# Substitutions in a minibinder against the JetD C-terminal domain

The binder covers an exposed β-strand edge and the neighbouring helices of a bacterial Wadjet protein JetD C-terminal domain-containing protein. This surface combines aromatic and aliphatic patches with charged loops.

Target sequence: MVIFGRGYHFEHWKNCTWLQKVDLRYWGDLDTHGFRILDQFRMIFPHTTSFLMDRNTLMQHEISWGDEPKPTTVELARLTPDEAVLYDDLRFNRIRRNLRLEQEFIRFGKIEEAVACI

Starting binder, 72 residues: SNKVVIFIPVESEEGAEELVMVVIEQTPDYVKITVKIGGKTMEKIARGEKNMRKLLEKLRRFLRRIRRRRRQ

Backbone model:
Amino acid sequence: MVIFGRGYHFEHWKNCTWLQKVDLRYWGDLDTHGFRILDQFRMIFPHTTSFLMDRNTLMQHEISWGDEPKPTTVELARLTPDEAVLYDDLRFNRIRRNLRLEQEFIRFGKIEEAVACI
Amino acid sequence: SNKVVIFIPVESEEGAEELVMVVIEQTPDYVKITVKIGGKTMEKIARGEKNMRKLLEKLRRFLRRIRRRRRQ
Repeated sequence: MVIFGRGYHFEHWKNCTWLQKVDLRYWGDLDTHGFRILDQFRMIFPHTTSFLMDRNTLMQHEISWGDEPKPTTVELARLTPDEAVLYDDLRFNRIRRNLRLEQEFIRFGKIEEAVACI
Repeated sequence: SNKVVIFIPVESEEGAEELVMVVIEQTPDYVKITVKIGGKTMEKIARGEKNMRKLLEKLRRFLRRIRRRRRQ
């Protein structure tokens, strides 16, 4: 599997004009690459909000924290202030070295609450 | 009605990168969940709190399965 140089081809979605007009969310892993992909996605759809990629979600799942294999430290320009602070905490190891929370470990109750609030 | 589109990244079986599109549409009477991945579309509707919860559990299990298989 090619690990670097591979990107998401979000350009295919540019012609899908109805996506510009909906409540659009992005749900990746809570890790440096998750925020990098969110940043790239926002280049096409700036109105996108993250879904369950916030500090409360991270801190509520400490027992499920893991290690991100190849984190990045690149600067990201298209994060909200809260997302940027959390991304900095992840990329600079301010909470724990190579901290990640994979989406799969988020408890069902948290997902259910988030969907109910849509 | 409350309609949201959620994009979830996955890696395909061939190692290419793709997005799963999940559309959640809620009304007082039901929830409709549409999942699109790799040209395939699956749609399910649930009425009532118990069935809506069960549908969401099914979605979660499905997402965990496709992400786990592809994140080796």

The binder's first strand pairs with the target backbone at D23, R25 and W27, its second strand lies near target Y8, F10 and W13, and its helix runs past target F108 toward E102 and E104. All structures and binding outcomes here come from computation, not from experiment. Each mutant is compared with the parent sequence, the best design up to that point. Substituted positions always belong to the binder, and the residues they contact belong to the target.

## 1. A16M

Binder A16, on the second strand, has no steady contact with the target. Methionine here is expected to leave binding about the same, and the parent sequence stays. The longer side chain only grazes target H9, probably burying too little surface to matter.

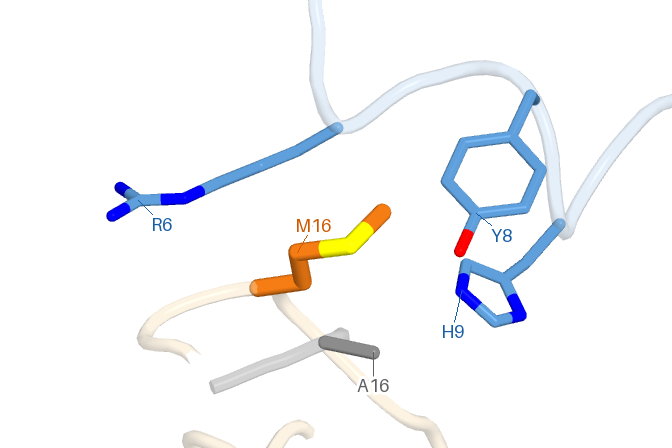
A16M is shown with target R6, Y8 and H9; in the close-ups the old side chain is gray, the new one orange and target residues blue. Throughout, dashed lines are the polar contacts of just the one model drawn; some don't hold up in repeat predictions, and the text doesn't count them.

## 2. I8T

In the first strand, binder I8 rests against target W27. No real change is expected from threonine, and it is not kept. T8 still meets W27 and adds hydrogen bonds to its backbone and to target Q103, which may offset the smaller nonpolar surface.

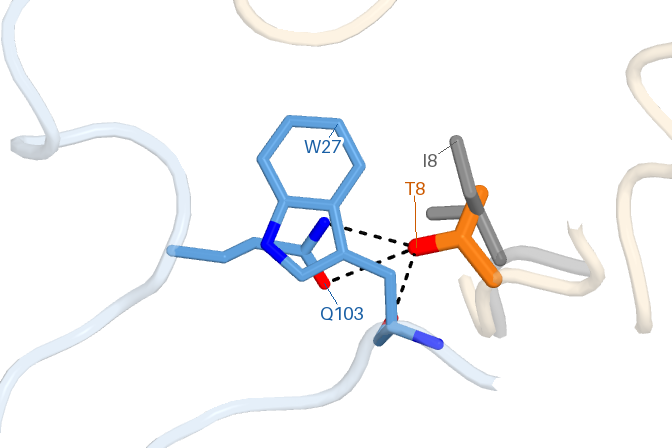
I8T is shown with target W27 and Q103.

## 3. F7Y

Binder F7 sits among target W13, L19, L24 and F41, while its backbone pairs with R25 and W27. Tyrosine is expected to hurt greatly and is rejected. Y7 retains these contacts except the one with target L19. The likely cost is placing a hydroxyl in a nonpolar pocket that offers it little room and no evident partner.

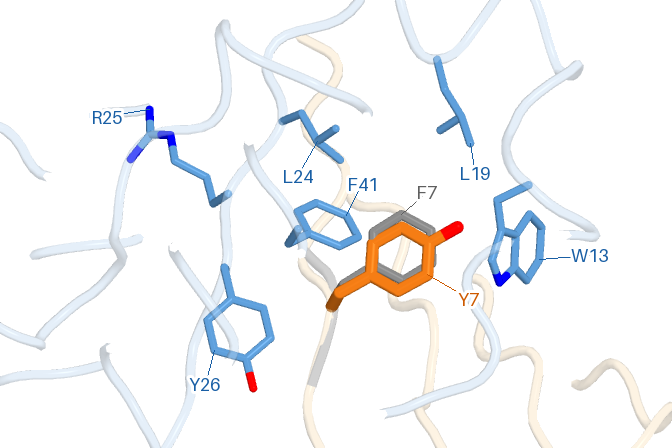
F7Y is shown with target W13, L19, L24, R25, Y26 and F41.

## 4. V4Y, V5W, P9W and E11M

All four positions lie on the first strand. Binder V4 touches target D23, R25 and I118; V5 touches W18, L19, V22 and L24; P9 touches Y8, Y26 and G28; and E11 has no steady partner. The combination is expected to hurt severely and is dropped. No reliable bound arrangement emerges. Three large aromatic groups may crowd the paired strand, but no single substitution can be blamed.

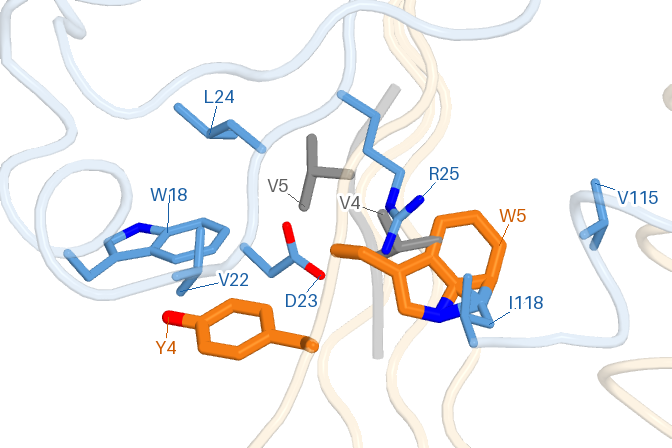
V5W and V4Y are shown with target W18, V22, D23, L24, R25, V115 and I118.

## 5. V4D, E18K, E57V and R64K

Binder V4 lies against target D23, R25 and I118, and E18 skims Y8. On the helix, E57 contacts target F108, and R64 hydrogen-bonds to the E104 backbone. Together the substitutions are expected to hurt badly, so the parent sequence stands.

D4 forms a salt bridge with target R25 but sits near the like-charged D23, and binder N2 loses target I118. K18 makes no steady contact, V57 keeps F108, and K64 touches E104 without the hydrogen bond. Repulsion and lost hydrogen bonds are plausible causes that this mutant cannot separate.

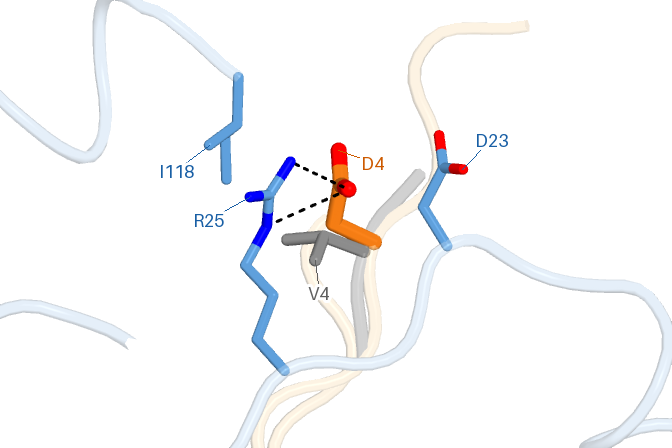
V4D is shown with target D23, R25 and I118.

## 6. E17Q

On the second strand, binder E17 touches target R6 and hydrogen-bonds to Y8. The neutral amide is expected neither to help nor to hurt, and is not retained. Q17 lies against target G7 and Y8 without that hydrogen bond, suggesting that neither the charge nor the bond contributes much on balance.

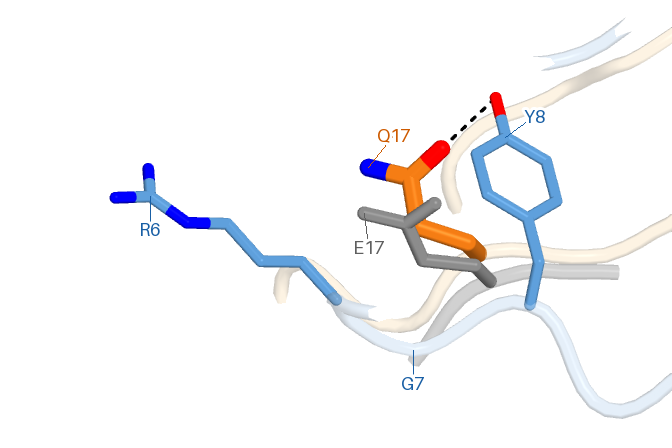
E17Q is shown with target R6, G7 and Y8.

## 7. L56E

From the helix, binder L56 reaches target F108, E112 and V115. Glutamate is expected to hurt a great deal and is discarded. The binder no longer settles into a dependable position, probably because a carboxylate is costly to bury beside F108 and V115 and is repelled by E112.

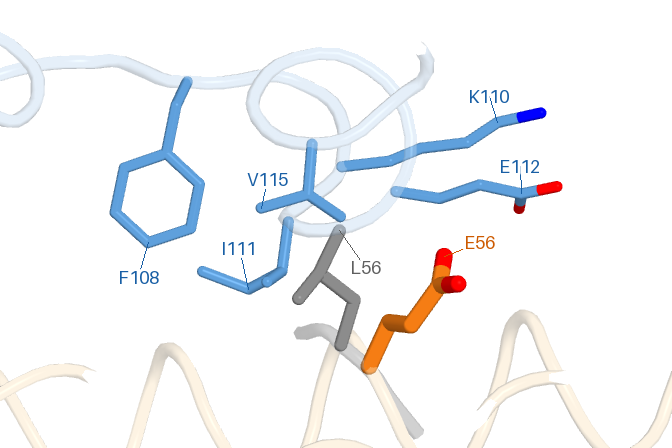
L56E is shown with target F108, K110, I111, E112 and V115.

## 8. P9A

Binder P9 fits against target Y8, Y26 and G28, just beyond the paired stretch of strand. A change to alanine is expected to hurt sharply, leaving the parent sequence in place. A9 gains a backbone hydrogen bond with target W27, but of its former packing partners only Y26 remains. The proline ring probably supplies a fit and a backbone rigidity that the new bond cannot replace.

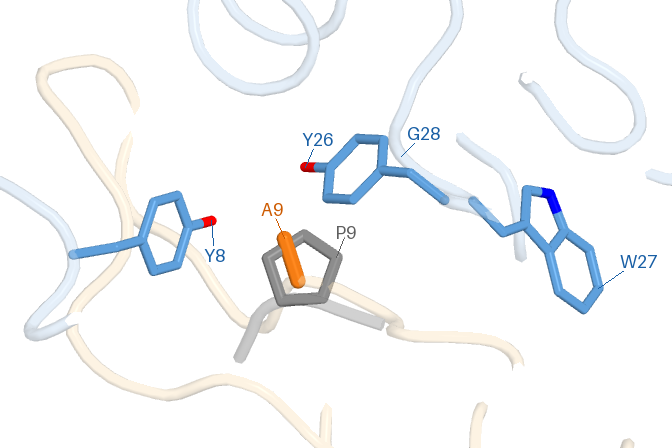
P9A is shown with target Y8, Y26, W27 and G28.

## 9. I8V, P9E, Q26R and R53M

Binder I8 contacts target W27, and P9 contacts Y8, Y26 and G28. Binder Q26 hydrogen-bonds to the V115 backbone, while R53 touches F108 and forms a salt bridge with E112. This set is expected to hurt and is not adopted.

V8 keeps W27. E9 hydrogen-bonds to target Y26 and the W27 and D29 backbones, but brings its charge close to that of D29. R26 loses the hydrogen bond, and M53 loses both the salt bridge and F108. Removing proline may contribute, as in mutant 8, though its share is unknown.

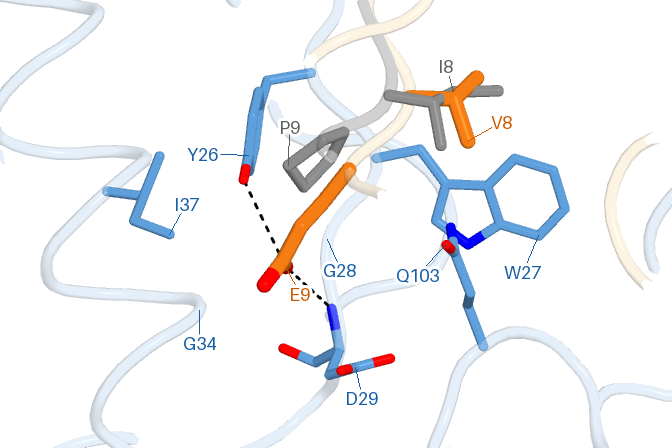
P9E and I8V are shown with target Y26, W27, G28, D29, G34, I37 and Q103.

## 10. E17I

Binder E17, which contacts target R6 and hydrogen-bonds to Y8, now becomes isoleucine. The substitution is expected to help, and this mutant becomes the parent sequence. I17 lies against R6 and Y8 and forms backbone hydrogen bonds with target G7 and H9, while binder A16 gains contact with G7. Since glutamine made no difference, charge removal alone is an unlikely explanation; a better backbone fit to this target segment may be responsible.

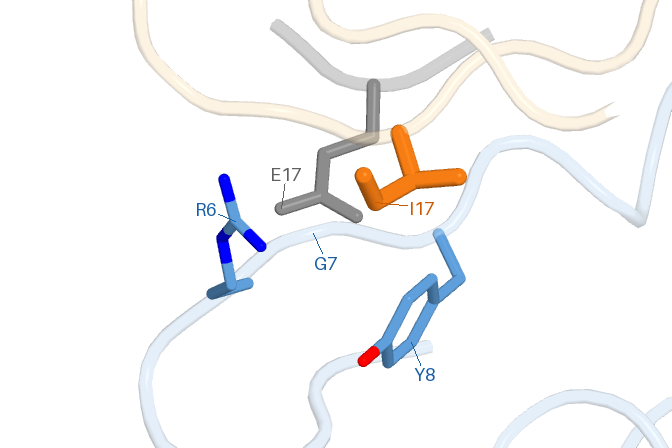
E17I is shown with target R6, G7 and Y8.

## 11. A16G, E57Y, R60H and R71K

In the new parent sequence, binder A16 touches target G7 and E57 touches F108. R60 contacts F108 and I111 and hydrogen-bonds to the I106 backbone, while R71 forms salt bridges with E102 and E104. The four substitutions are expected to help, and all are carried forward.

Y57 and H60 both lie against target F108, with H60 keeping I111 but not the hydrogen bond. K71 preserves the salt bridges despite nearby target R100, and binder R68 now also pairs with E102 and E104. G16 has no steady contact, and binder I17 loses its R6 contact and G7 hydrogen bond. Aromatic packing around F108 and the added charge pairing could explain the gain, but no substitution is tested alone.

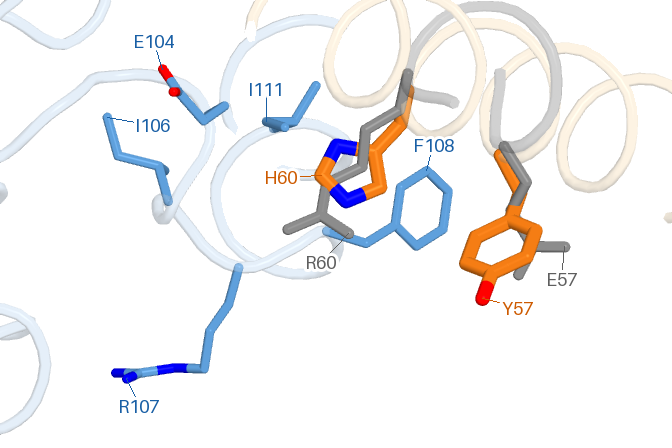
R60H and E57Y are shown with target E104, I106, R107, F108 and I111.

## 12. V4Y, V5G, E18L and V35A

Binder V4 contacts target D23, R25 and I118, and V5 fills the patch formed by W18, L19, V22 and L24. E18 brushes target H9, and V35, on the third strand, has no steady partner. These changes are expected to hurt heavily, and none is kept. G5 maintains the backbone pairing but leaves the patch uncovered, Y4 loses R25, and L18 and A35 make no steady contact. The emptied patch is a likely contributor, though not an isolated one.

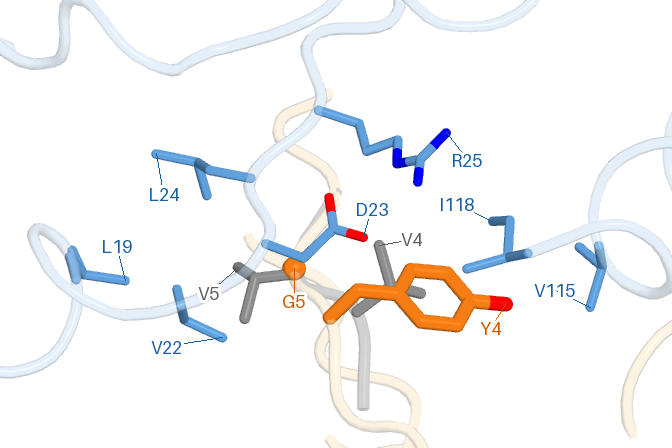
V5G and V4Y are shown with target L19, V22, D23, L24, R25, V115 and I118.

## 13. V5Y, V35Y, L56F and R68N

Binder V5 occupies its nonpolar patch, V35 is clear of the target, L56 touches target F108, E112 and V115, and R68 pairs with E102 and E104. The parent sequence remains, as this mutant is expected to hurt binding. Y5 keeps target W18 and V22 but loses L19 and L24, F56 loses E112, and Y35 gains nothing. N68 gives up the salt bridges. Poorer fit of the rings and lost charge pairing may both matter.

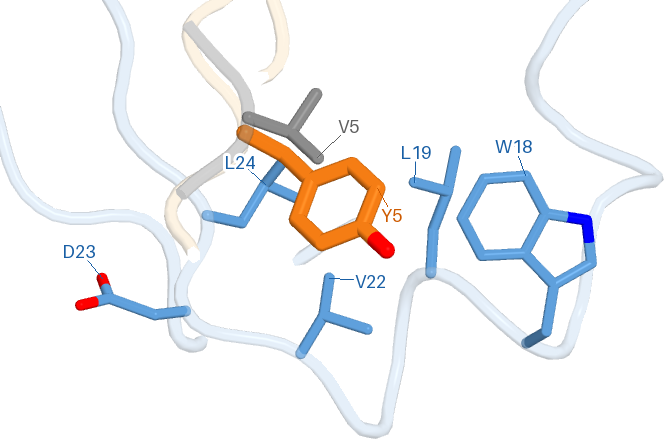
V5Y is shown with target W18, L19, V22, D23 and L24.

## 14. K3V

Binder K3, on the first strand, only grazes target D23. Valine is expected to make little difference and is not adopted. V3 is just as peripheral. Binder R68 loses its contacts with target E102 and E104 without evident cost, which suggests that those salt bridges are dispensable.

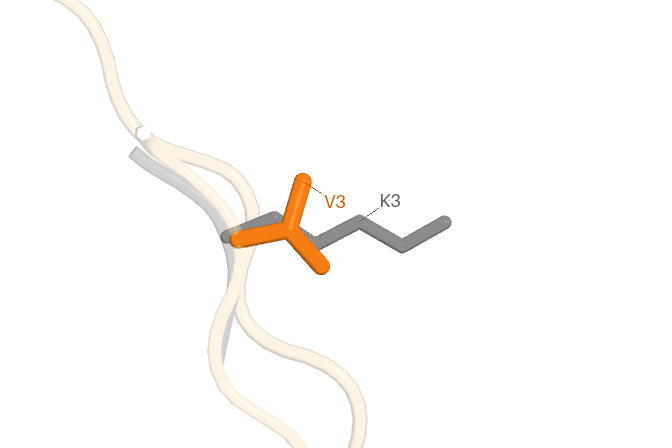
K3V is shown with no target residue near enough to draw.

## 15. I17G

In the current parent sequence, binder I17 makes only glancing contact with target H9 and I37. Expected binding is essentially unchanged with glycine, so isoleucine stays. G17 forms a backbone hydrogen bond with target G7, and binder P9 and L19 regain target Y8. The isoleucine side chain thus seems unnecessary in this background, consistent with a backbone contribution in mutant 10.

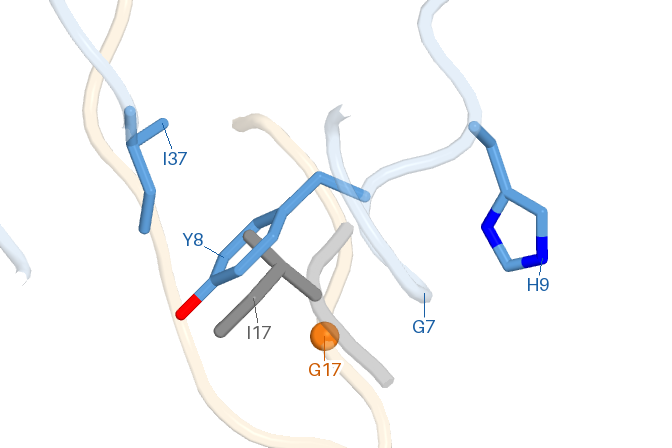
I17G is shown with target G7, Y8, H9 and I37.

## 16. G38H, T41A, R67W and K71Q

Binder G38, in a loop, and T41, on the fourth strand, have no steady target contacts. R67 forms salt bridges with target D29 and E104 and touches Q103, while K71 pairs with E102 and E104. The mutant is expected to hurt greatly and is set aside.

The binder shifts on the target. W67, Q71 and A41 make no steady contact, H38 meets target H12, and binder R53 loses F108 and E112. Removing two positive charges probably releases the helix end from the acidic loops, although the other substitutions may contribute.

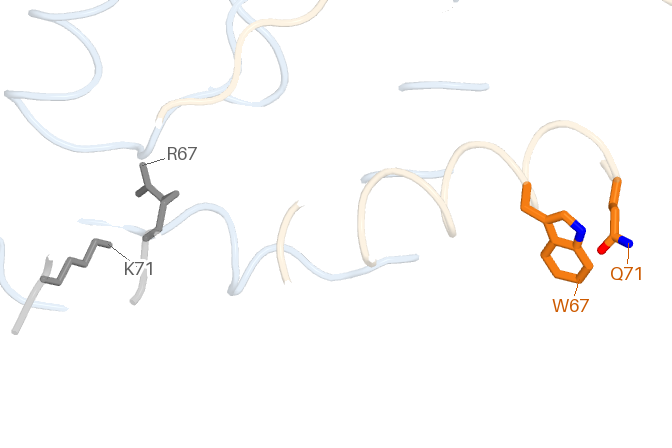
R67W and K71Q are shown with the old binder laid onto the new pose and no target residue near enough to draw.

## 17. E18T

Binder E18 lightly brushes target H9 from the second strand. Threonine is expected to have no appreciable effect, and the parent sequence is retained. T18 has no steady target contact, as suits a position at the margin of the interface.

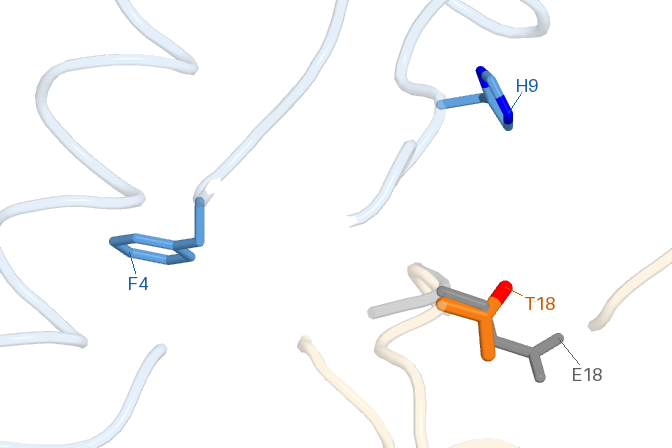
E18T is shown with target F4 and H9.

## 18. F7V

Binder F7 occupies the pocket of target W13, L19, L24 and F41. With valine, binding is expected to stay about level, and phenylalanine is kept. V7 preserves the backbone pairing and contacts W13, Y26 and F41, while binder L19 gains target W13 and binder M21 gains target L19. These neighbours may compensate for the missing ring. Because valine also loses target L19, the penalty for tyrosine more likely reflects its hydroxyl than that lost contact.

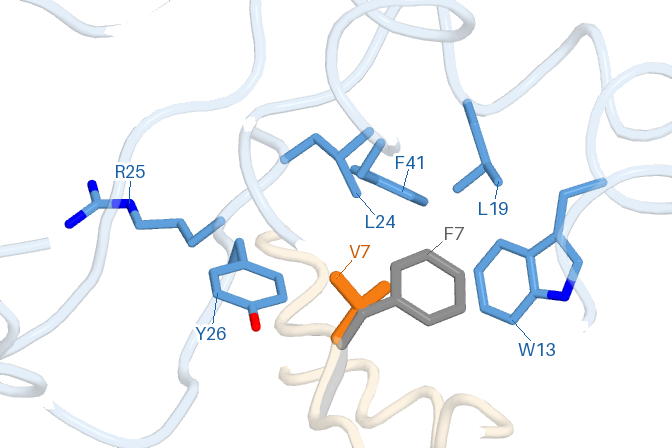
F7V is shown with target W13, L19, L24, R25, Y26 and F41.

## The best design and what the target favors

The best design is mutant 11, carrying A16G, E17I, E57Y, R60H and R71K. It has a confidently modelled interface and is predicted to bind better than the starting binder.

Final sequence: SNKVVIFIPVESEEGGIELVMVVIEQTPDYVKITVKIGGKTMEKIARGEKNMRKLLYKLHRFLRRIRRRRKQ

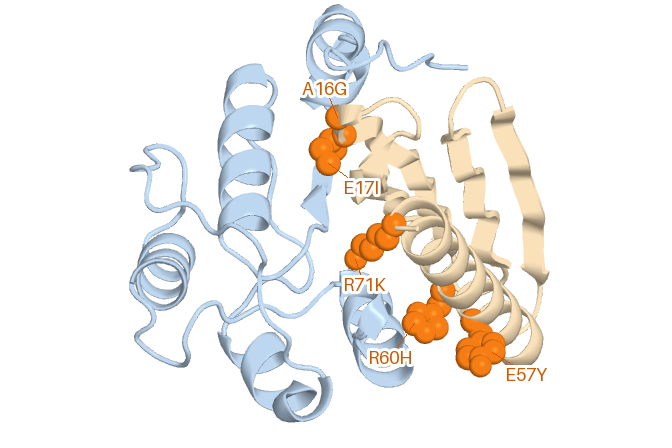
The final complex is shown with the target pale blue, the binder pale orange and side chains that differ from the start as orange spheres.

The predictions favor a first strand paired with target D23, R25 and W27. Binder position 7 needs a nonpolar side chain, with phenylalanine and valine both suitable, and position 9 favors proline against target Y26 and G28. Valine appears to suit positions 4 and 5, although the evidence comes only from combined substitutions. On the second strand, isoleucine is preferred to glutamate at position 17, but glycine serves equally well in the final background. Positions 3, 8, 16 and 18 tolerate the single substitutions tried.

On the helix, the predictions favor leucine at position 56 against target F108 and V115. With less certainty, they favor aromatic side chains at 57 and 60 around F108, and positive charges at 67 and 71 facing target D29, E102 and E104. They argue against tyrosine at 7, alanine at 9 and glutamate at 56, and more tentatively against glycine or large rings at 5 and against neutralizing 67 and 71 together.